Student: The target is a cytidine deaminase from Agaricomycetes, with this sequence: MTLSSAERNSLIRAAFEAKDKTYSPYSHFPVGAALLALDGAIIQGCSVDNASYADTICAERVAIVKAVSDGITNFRGLAVTSNLFSAISPCGLCRQVLHEFCGPDMPILLVPGDYPSSDVKETTLGRLFPS

The starting binder is this nanobody: QVQLQESGGGLEQPGGSLRLSCATSGVSSIIIVTGWYRQAPGKQRELVATFPIDGSTDYADFVEGRFTISRDNAKNTVYLQMNGLRPEDTAVYYCHAWVYDYDYYEKLEYWGQGTQVTVSS

Predicted structure:
């Protein structure tokens, strides 16, 4: 499934907006995410630190649980960004949570923090589970 | 897999100085935060200082400007310079790191074995 240029731009913008809202006093590593629902709604999620680092909730999971709490369970795209100039992938826990609601062909935009200076890496959920 | 190795602990007089080192090895990962914790006998482990990836260091209030955390990126080593030592600084000091570990595709915490700091009363 392919994102339009407008959908792509909206997701990237929303992920950066989410990154500005994080609770990152312990890690200083803000991560923002945005989901595109089938109906065109965009759901932002920001990372939420915990003093016990293991209890940190990743931006992707925040976006998913927020969407599901509002009755939205079908998605067409995801964007993720951080302050790093390299694209980082969702962790295994986030991939598992995404897999529950998202198809293997759903596009995932991995956005470097210095975008547009660095290019977006586009992948799919299925590619993040190499076989 | 990530391994943390502390050194530099020992016995010191009040007002003295020690420099703790924490070398990180086996890194196939992004180190998000590294830092120091301490634990005195019968007490809870407490944060001393942190060095996040963005370089914005933080210190516990009890440090009162006496300790400085720093990083040598070429050696993958984090230091805690401890000046103005007091008897209440006596504790085991632990190095801590929170990393995105590419071997596991997970964010994981790692701890060193600890190094004893003793300040005579």
């Amino acid at each position: 499934m392919t994102l339009s240029s407008a959908e792509r731009n909206s997701l990237i913008r929303a992920a950066f907006e989410a990154k500005d809202k994080t609770y990152s006093p312990y890690s200083h590593f803000p991560v923002g995410a945005a989901l595109l629902a089938l109906d065109g709604a965009i759901i932002q999620g920001c990372s939420v630190d915990n003093a016990s680092y293991a209890d940190t909730i990743c931006a992707e999971r925040v976006a998913i649980v927020k969407a599901v709490s509002d009755g939205i369970t079908n998605f067409r795209g995801l964007a993720v960004t951080s302050n790093l100039f390299s694209a980082i992938s969702p962790c295994g826990l986030c991939r598992q949570v995404l897999h529950e609601f998202c198809g293997p062909d759903m596009p995932i935009l991995l956005v470097p923090g210095d975008y547009p200076s660095s290019d977006v890496k586009e992948t799919t959920l299925g590619r993040l589970f190499p076989s | 897999q990530v391994q943390l190795q502390e050194s530099g602990g020992g016995l010191e007089q009040p007002g003295g100085s020690l420099r703790l080192s924490c070398a990180t090895s086996g890194v196939s990962s992004i180190i998000i935060v590294t830092g120091w914790y301490r634990q005195a006998p019968g007490k809870q482990r407490e944060l001393v200082a942190t060095f996040p990836i963005d370089g914005s260091t933080d210190y516990a209030d009890f440090v009162e400007g006496r300790f400085t955390i720093s990083r040598d990126n070429a050696k993958n080593t984090v230091y805690l310079q401890m000046n103005g030592l007091r008897p209440e600084d006596t504790a085991v000091y632990y190095c801590h790191a929170w990393v995105y570990d590419y071997d596991y595709y997970e964010k994981l915490e790692y701890w060193g074995q600890g190094t004893q700091v003793t300040v005579s009363s």

Where does it sit?

Tutor: On target loops around H28, F29 and L84, and helical positions including Y53 and R95. Numbering is sequential along each chain, rather than an antibody scheme. All structures and binding effects here are computed, not measured.

Student: Each step alters the reference, the best binder so far. What does Y105->M in CDR3 do?

Tutor: It is predicted to boost binding and becomes the reference. Tyrosine lies against target R95, with a backbone hydrogen bond to G92. Methionine instead bonds through its backbone to R95 and touches target S89, R95 and L128, perhaps because its flexible chain fits more easily.

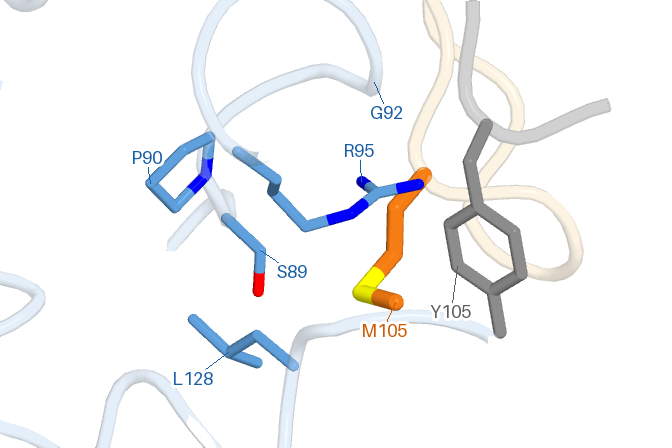
Y105->M near target S89, R95 and L128, with the old side chain gray, the new one orange and target residues blue. Throughout, dashed lines are the polar contacts of just the one model drawn; the text counts only contacts that most of the models share.

Student: And E109->R, also in CDR3?

Tutor: That is predicted to diminish binding, so we keep glutamate. It only grazes target Y53 and A54, whereas arginine meets Y53 and hydrogen-bonds to the target's S52 backbone. However, binder Y100, Y102 and M105 lose contacts along target S86 to S89, which may outweigh the gains.

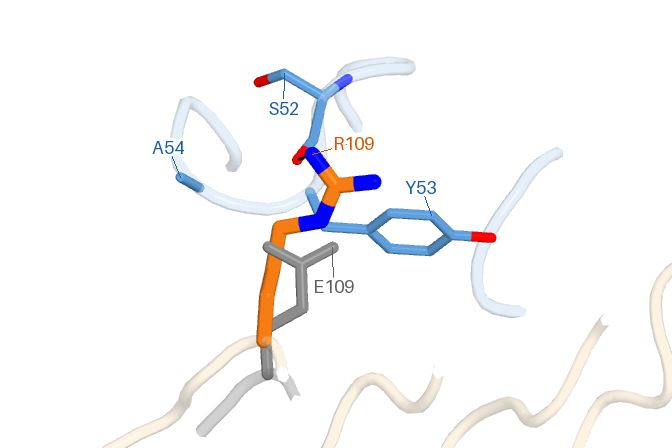
E109->R beside target S52, Y53 and A54.

Student: What about W98->S with M105->W?

Tutor: The pair is predicted to diminish binding and is dropped. CDR3's W98 spans target S27, Y53 and T56, while serine scarcely reaches Y53. Tryptophan at 105 meets target I88 and S89 but leaves R95, and the binder shifts. Losing the broad ring at 98 plausibly hurts, though neither substitution is isolated.

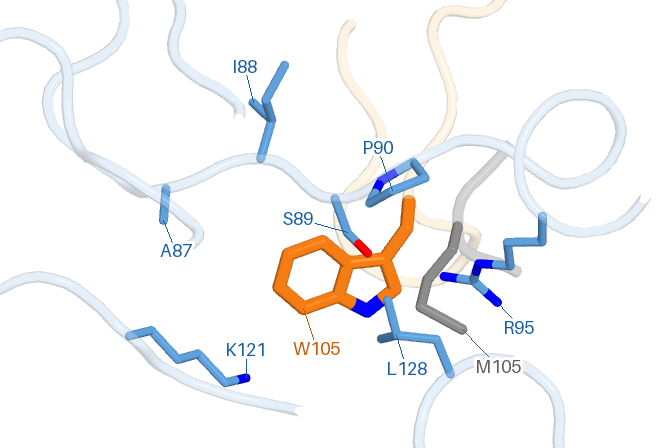
M105->W near target I88, S89 and R95.

Student: How does S56->H in CDR2 fare?

Tutor: Predicted binding is about unchanged, and serine stays. Its hydrogen bond to target H28 gives way to histidine resting against that residue, apparently an even trade.

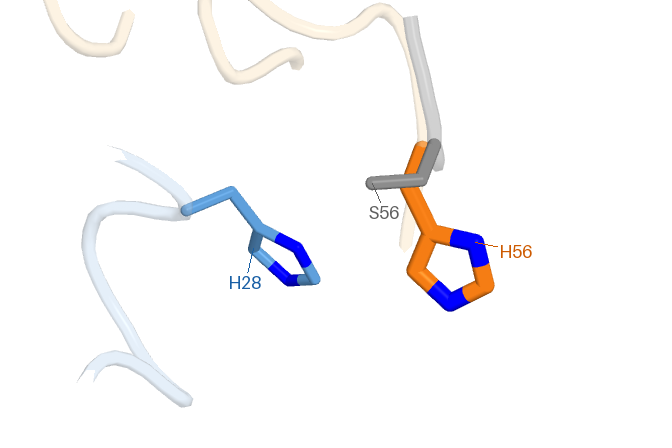
S56->H next to target H28.

Student: Take P52->N and I53->V, in the same loop.

Tutor: Together they are predicted to diminish binding sharply, so both are discarded. Asparagine keeps proline's contact with target H28 and adds a hydrogen bond. Valine settles against target F29, which isoleucine only brushes. Although binder M105 loses target S89, the contacts don't explain so large a drop.

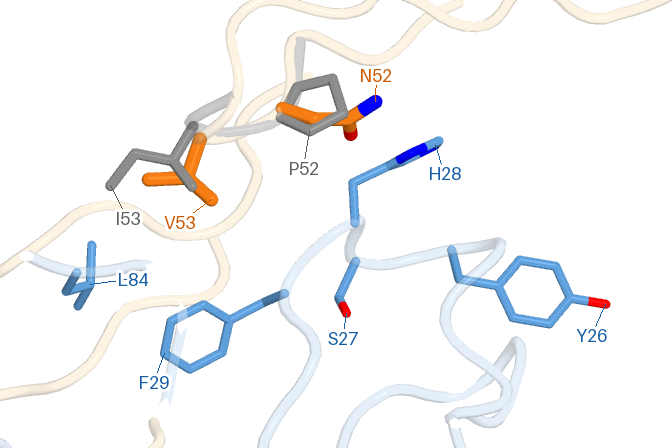
P52->N and I53->V near target H28, F29 and L84.

Student: What happens with I32->T in CDR1?

Tutor: This is predicted to diminish binding severely, and the reference stands. Isoleucine rests on target F29; with threonine, no reliable binding position emerges. That aromatic ring probably needs a larger, less polar partner than threonine.

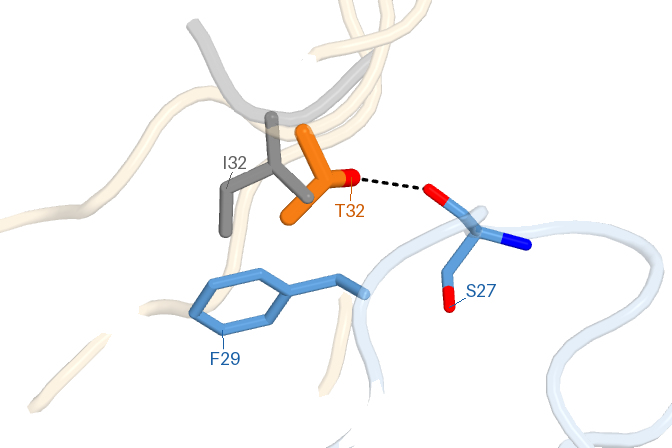
I32->T beside target S27 and F29.

Student: And Y102->F in CDR3?

Tutor: It leaves predicted binding much the same and isn't adopted. Removing the hydroxyl ends a hydrogen bond to target S86, and contact with I88 fades, so both seem dispensable.

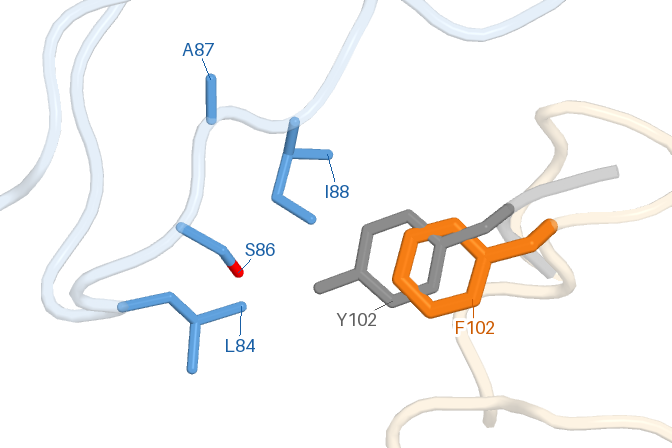
Y102->F near target S86 and I88.

Student: Suppose we combine P52->Y and M105->D.

Tutor: The combination is predicted to boost binding and becomes the reference. Tyrosine, like proline, touches target H28, while aspartate gives up methionine's contacts and forms no lasting ones. The binder repositions, bringing its I32 against target S27 and its I53 against F29 and L84. That nonpolar fit may help, but neither substitution earns the credit alone.

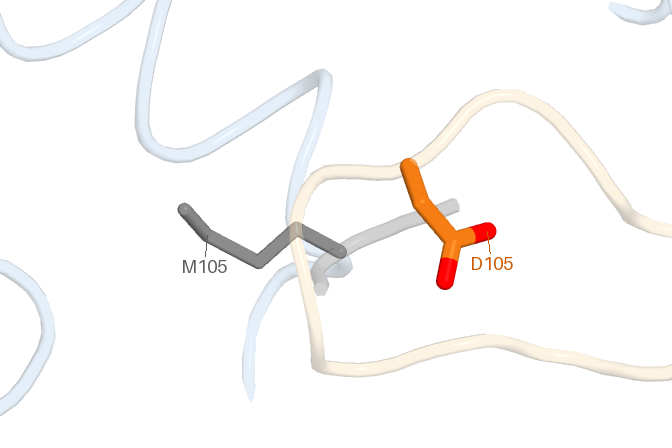
M105->D, with the old binder overlaid on the new pose and no target residue close enough to draw.

Student: What does Y52->S do from there?

Tutor: It is predicted to diminish binding, so tyrosine remains. Serine still touches target H28, but the binder moves, its S56 losing the hydrogen bond to H28 and its W98 leaving target Y26. The large ring may support the favored orientation.

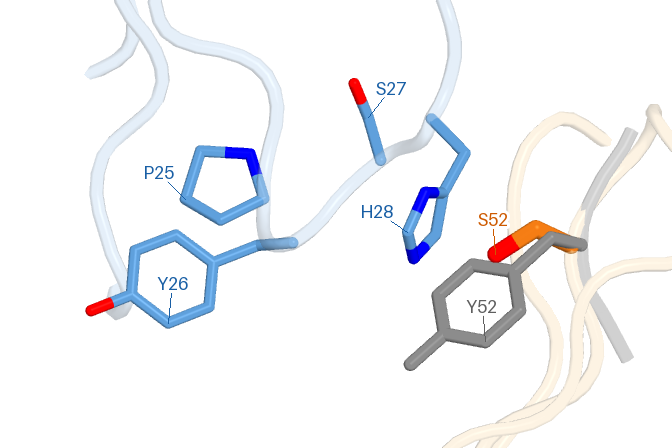
Y52->S beside target Y26, S27 and H28.

Student: How about I53->L?

Tutor: Leucine is predicted to diminish binding greatly and is rejected. Both isomers contact target F29 and L84, so the contacts don't account for it. Isoleucine's branch near the backbone may suit the loop's shape better.

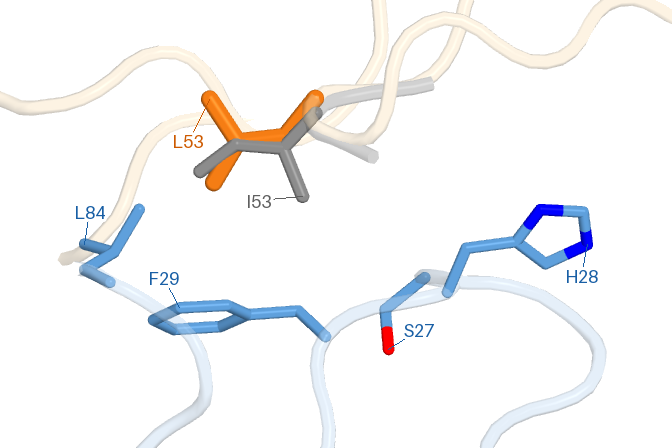
I53->L near target F29 and L84.

Student: And I53->Y together with E109->V?

Tutor: They are predicted to diminish binding steeply; neither is kept. The new tyrosine retains target F29 and L84 and bonds to H28's backbone, while valine adds target A54 to glutamate's contact with target Y53. Yet binder V33, D54 and L108 lose contacts. Crowding is possible, though the blame can't be divided.

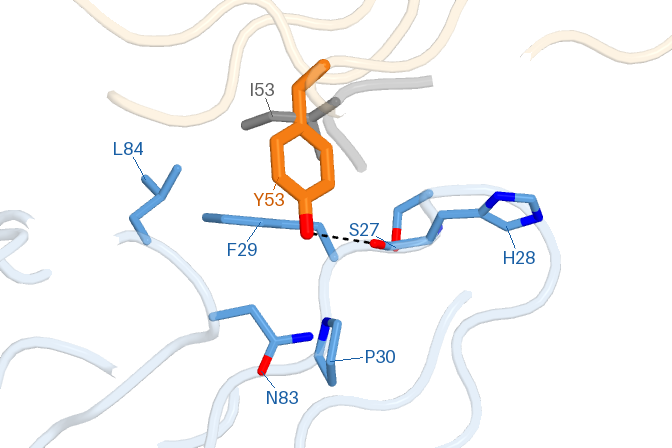
I53->Y among target H28, F29 and L84.

Student: What follows from Y52->A with I53->A?

Tutor: These are predicted to diminish binding heavily, leaving the reference as it is. Alanine at 52 still touches target H28, but at 53 it no longer holds F29 or L84. The binder shifts, and a new salt bridge from its D105 to target R95 apparently can't replace the lost bulk.

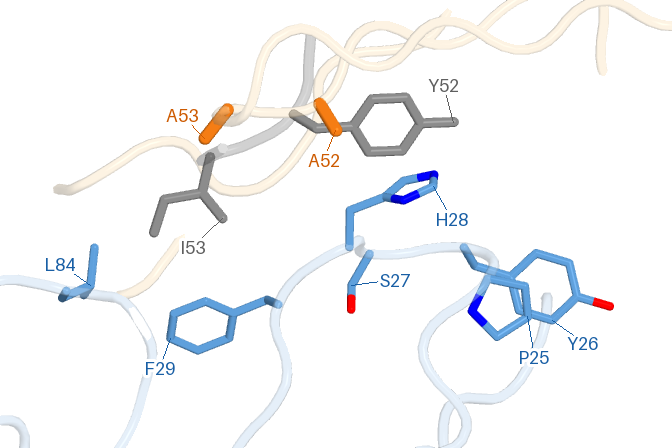
Y52->A and I53->A near target H28, F29 and L84.

Student: Consider I32->D and W98->E.

Tutor: That pairing is predicted to diminish binding drastically and is set aside. I32 covers target S27 and F29, and W98 covers Y26, S27, Y53 and T56. With both acidic, no dependable complex appears, probably because burying charges against this aromatic surface is costly.

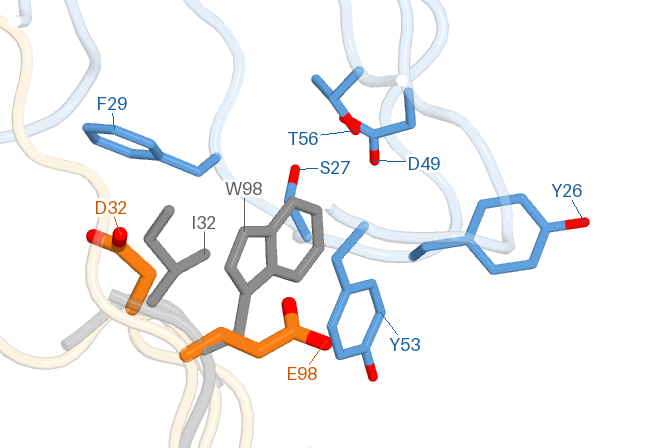
I32->D and W98->E, overlaid on the earlier pose, near target S27, F29, Y53 and T56.

Student: What about K107->Y in CDR3?

Tutor: It is predicted to boost binding and gives a new reference. Lysine has no consistent partner at this stage, whereas tyrosine nestles against target F29, C58 and C91. A ring likely suits those nonpolar side chains better than a charged amine. Binder D105 also gains a backbone hydrogen bond to target G92.

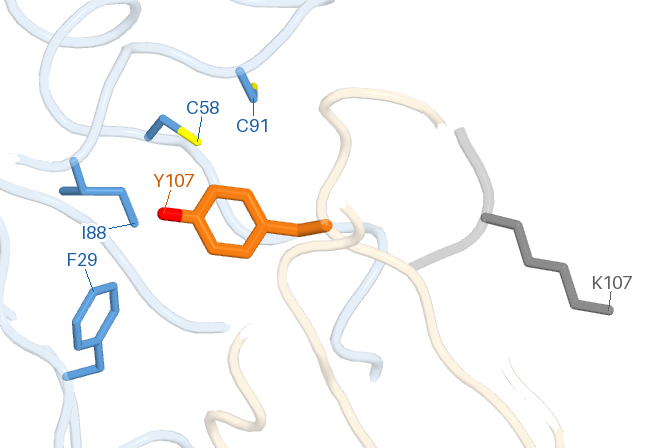
K107->Y among target F29, C58 and C91.

Student: And Y102->L?

Tutor: Predicted binding hardly moves, so tyrosine is retained. Neither side chain keeps hold of the target in this pose, consistent with a tolerant position.

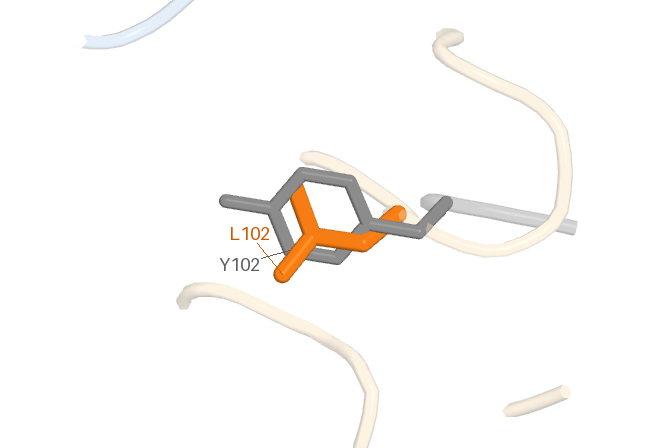
Y102->L, with no target residue close enough to draw.

Student: How does I53->L fare on this reference?

Tutor: Again it is predicted to diminish binding, though less steeply, and isoleucine stays. Target F29 and L84 remain in contact, but binder D54 loses its hydrogen bond and packing with target H28. Leucine may disturb the neighboring loop geometry.

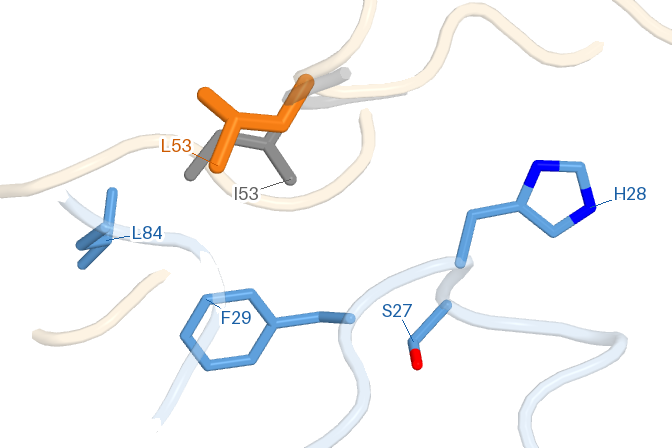
I53->L beside target H28, F29 and L84.

Student: Which design comes out best overall?

Tutor: The one carrying P52->Y, Y105->D and K107->Y. Its modelled interface is confident, and it is predicted to bind far better than the start: QVQLQESGGGLEQPGGSLRLSCATSGVSSIIIVTGWYRQAPGKQRELVATFYIDGSTDYADFVEGRFTISRDNAKNTVYLQMNGLRPEDTAVYYCHAWVYDYDYDEYLEYWGQGTQVTVSS

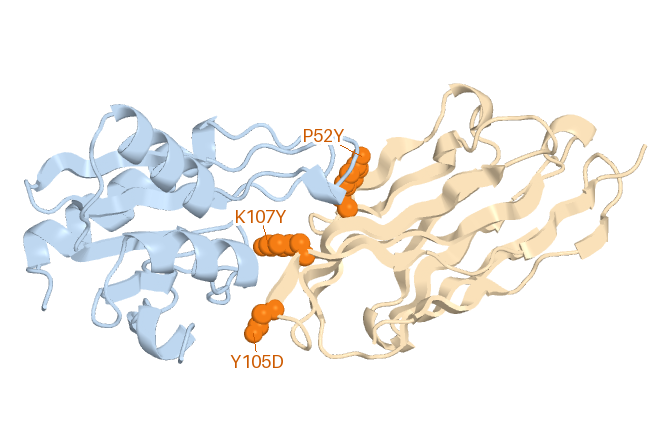
The final complex, with the target pale blue, the binder pale orange and side chains differing from the start as orange spheres.

Student: So what does this target want?

Tutor: The predictions favor well-fitted nonpolar side chains around target F29: isoleucine at binder 32 and 53, and tyrosine at 107, which also reaches target C58 and C91. They support keeping binder W98 across target S27, Y53 and T56, and Y52 beside target H28, with binder D54 and S56 supplying hydrogen bonds there. Binder D105 ends up in a salt bridge with target R95, though its own contribution is unresolved, and binder 102 tolerates phenylalanine or leucine.

In the binder, they argue against polar residues at 32, serine at 52, leucine at 53 and arginine at 109. Less certainly, since these come only in pairs, they disfavor other replacements at 53 and small or charged residues at 98. An added hydrogen bond is no assurance of better predicted binding.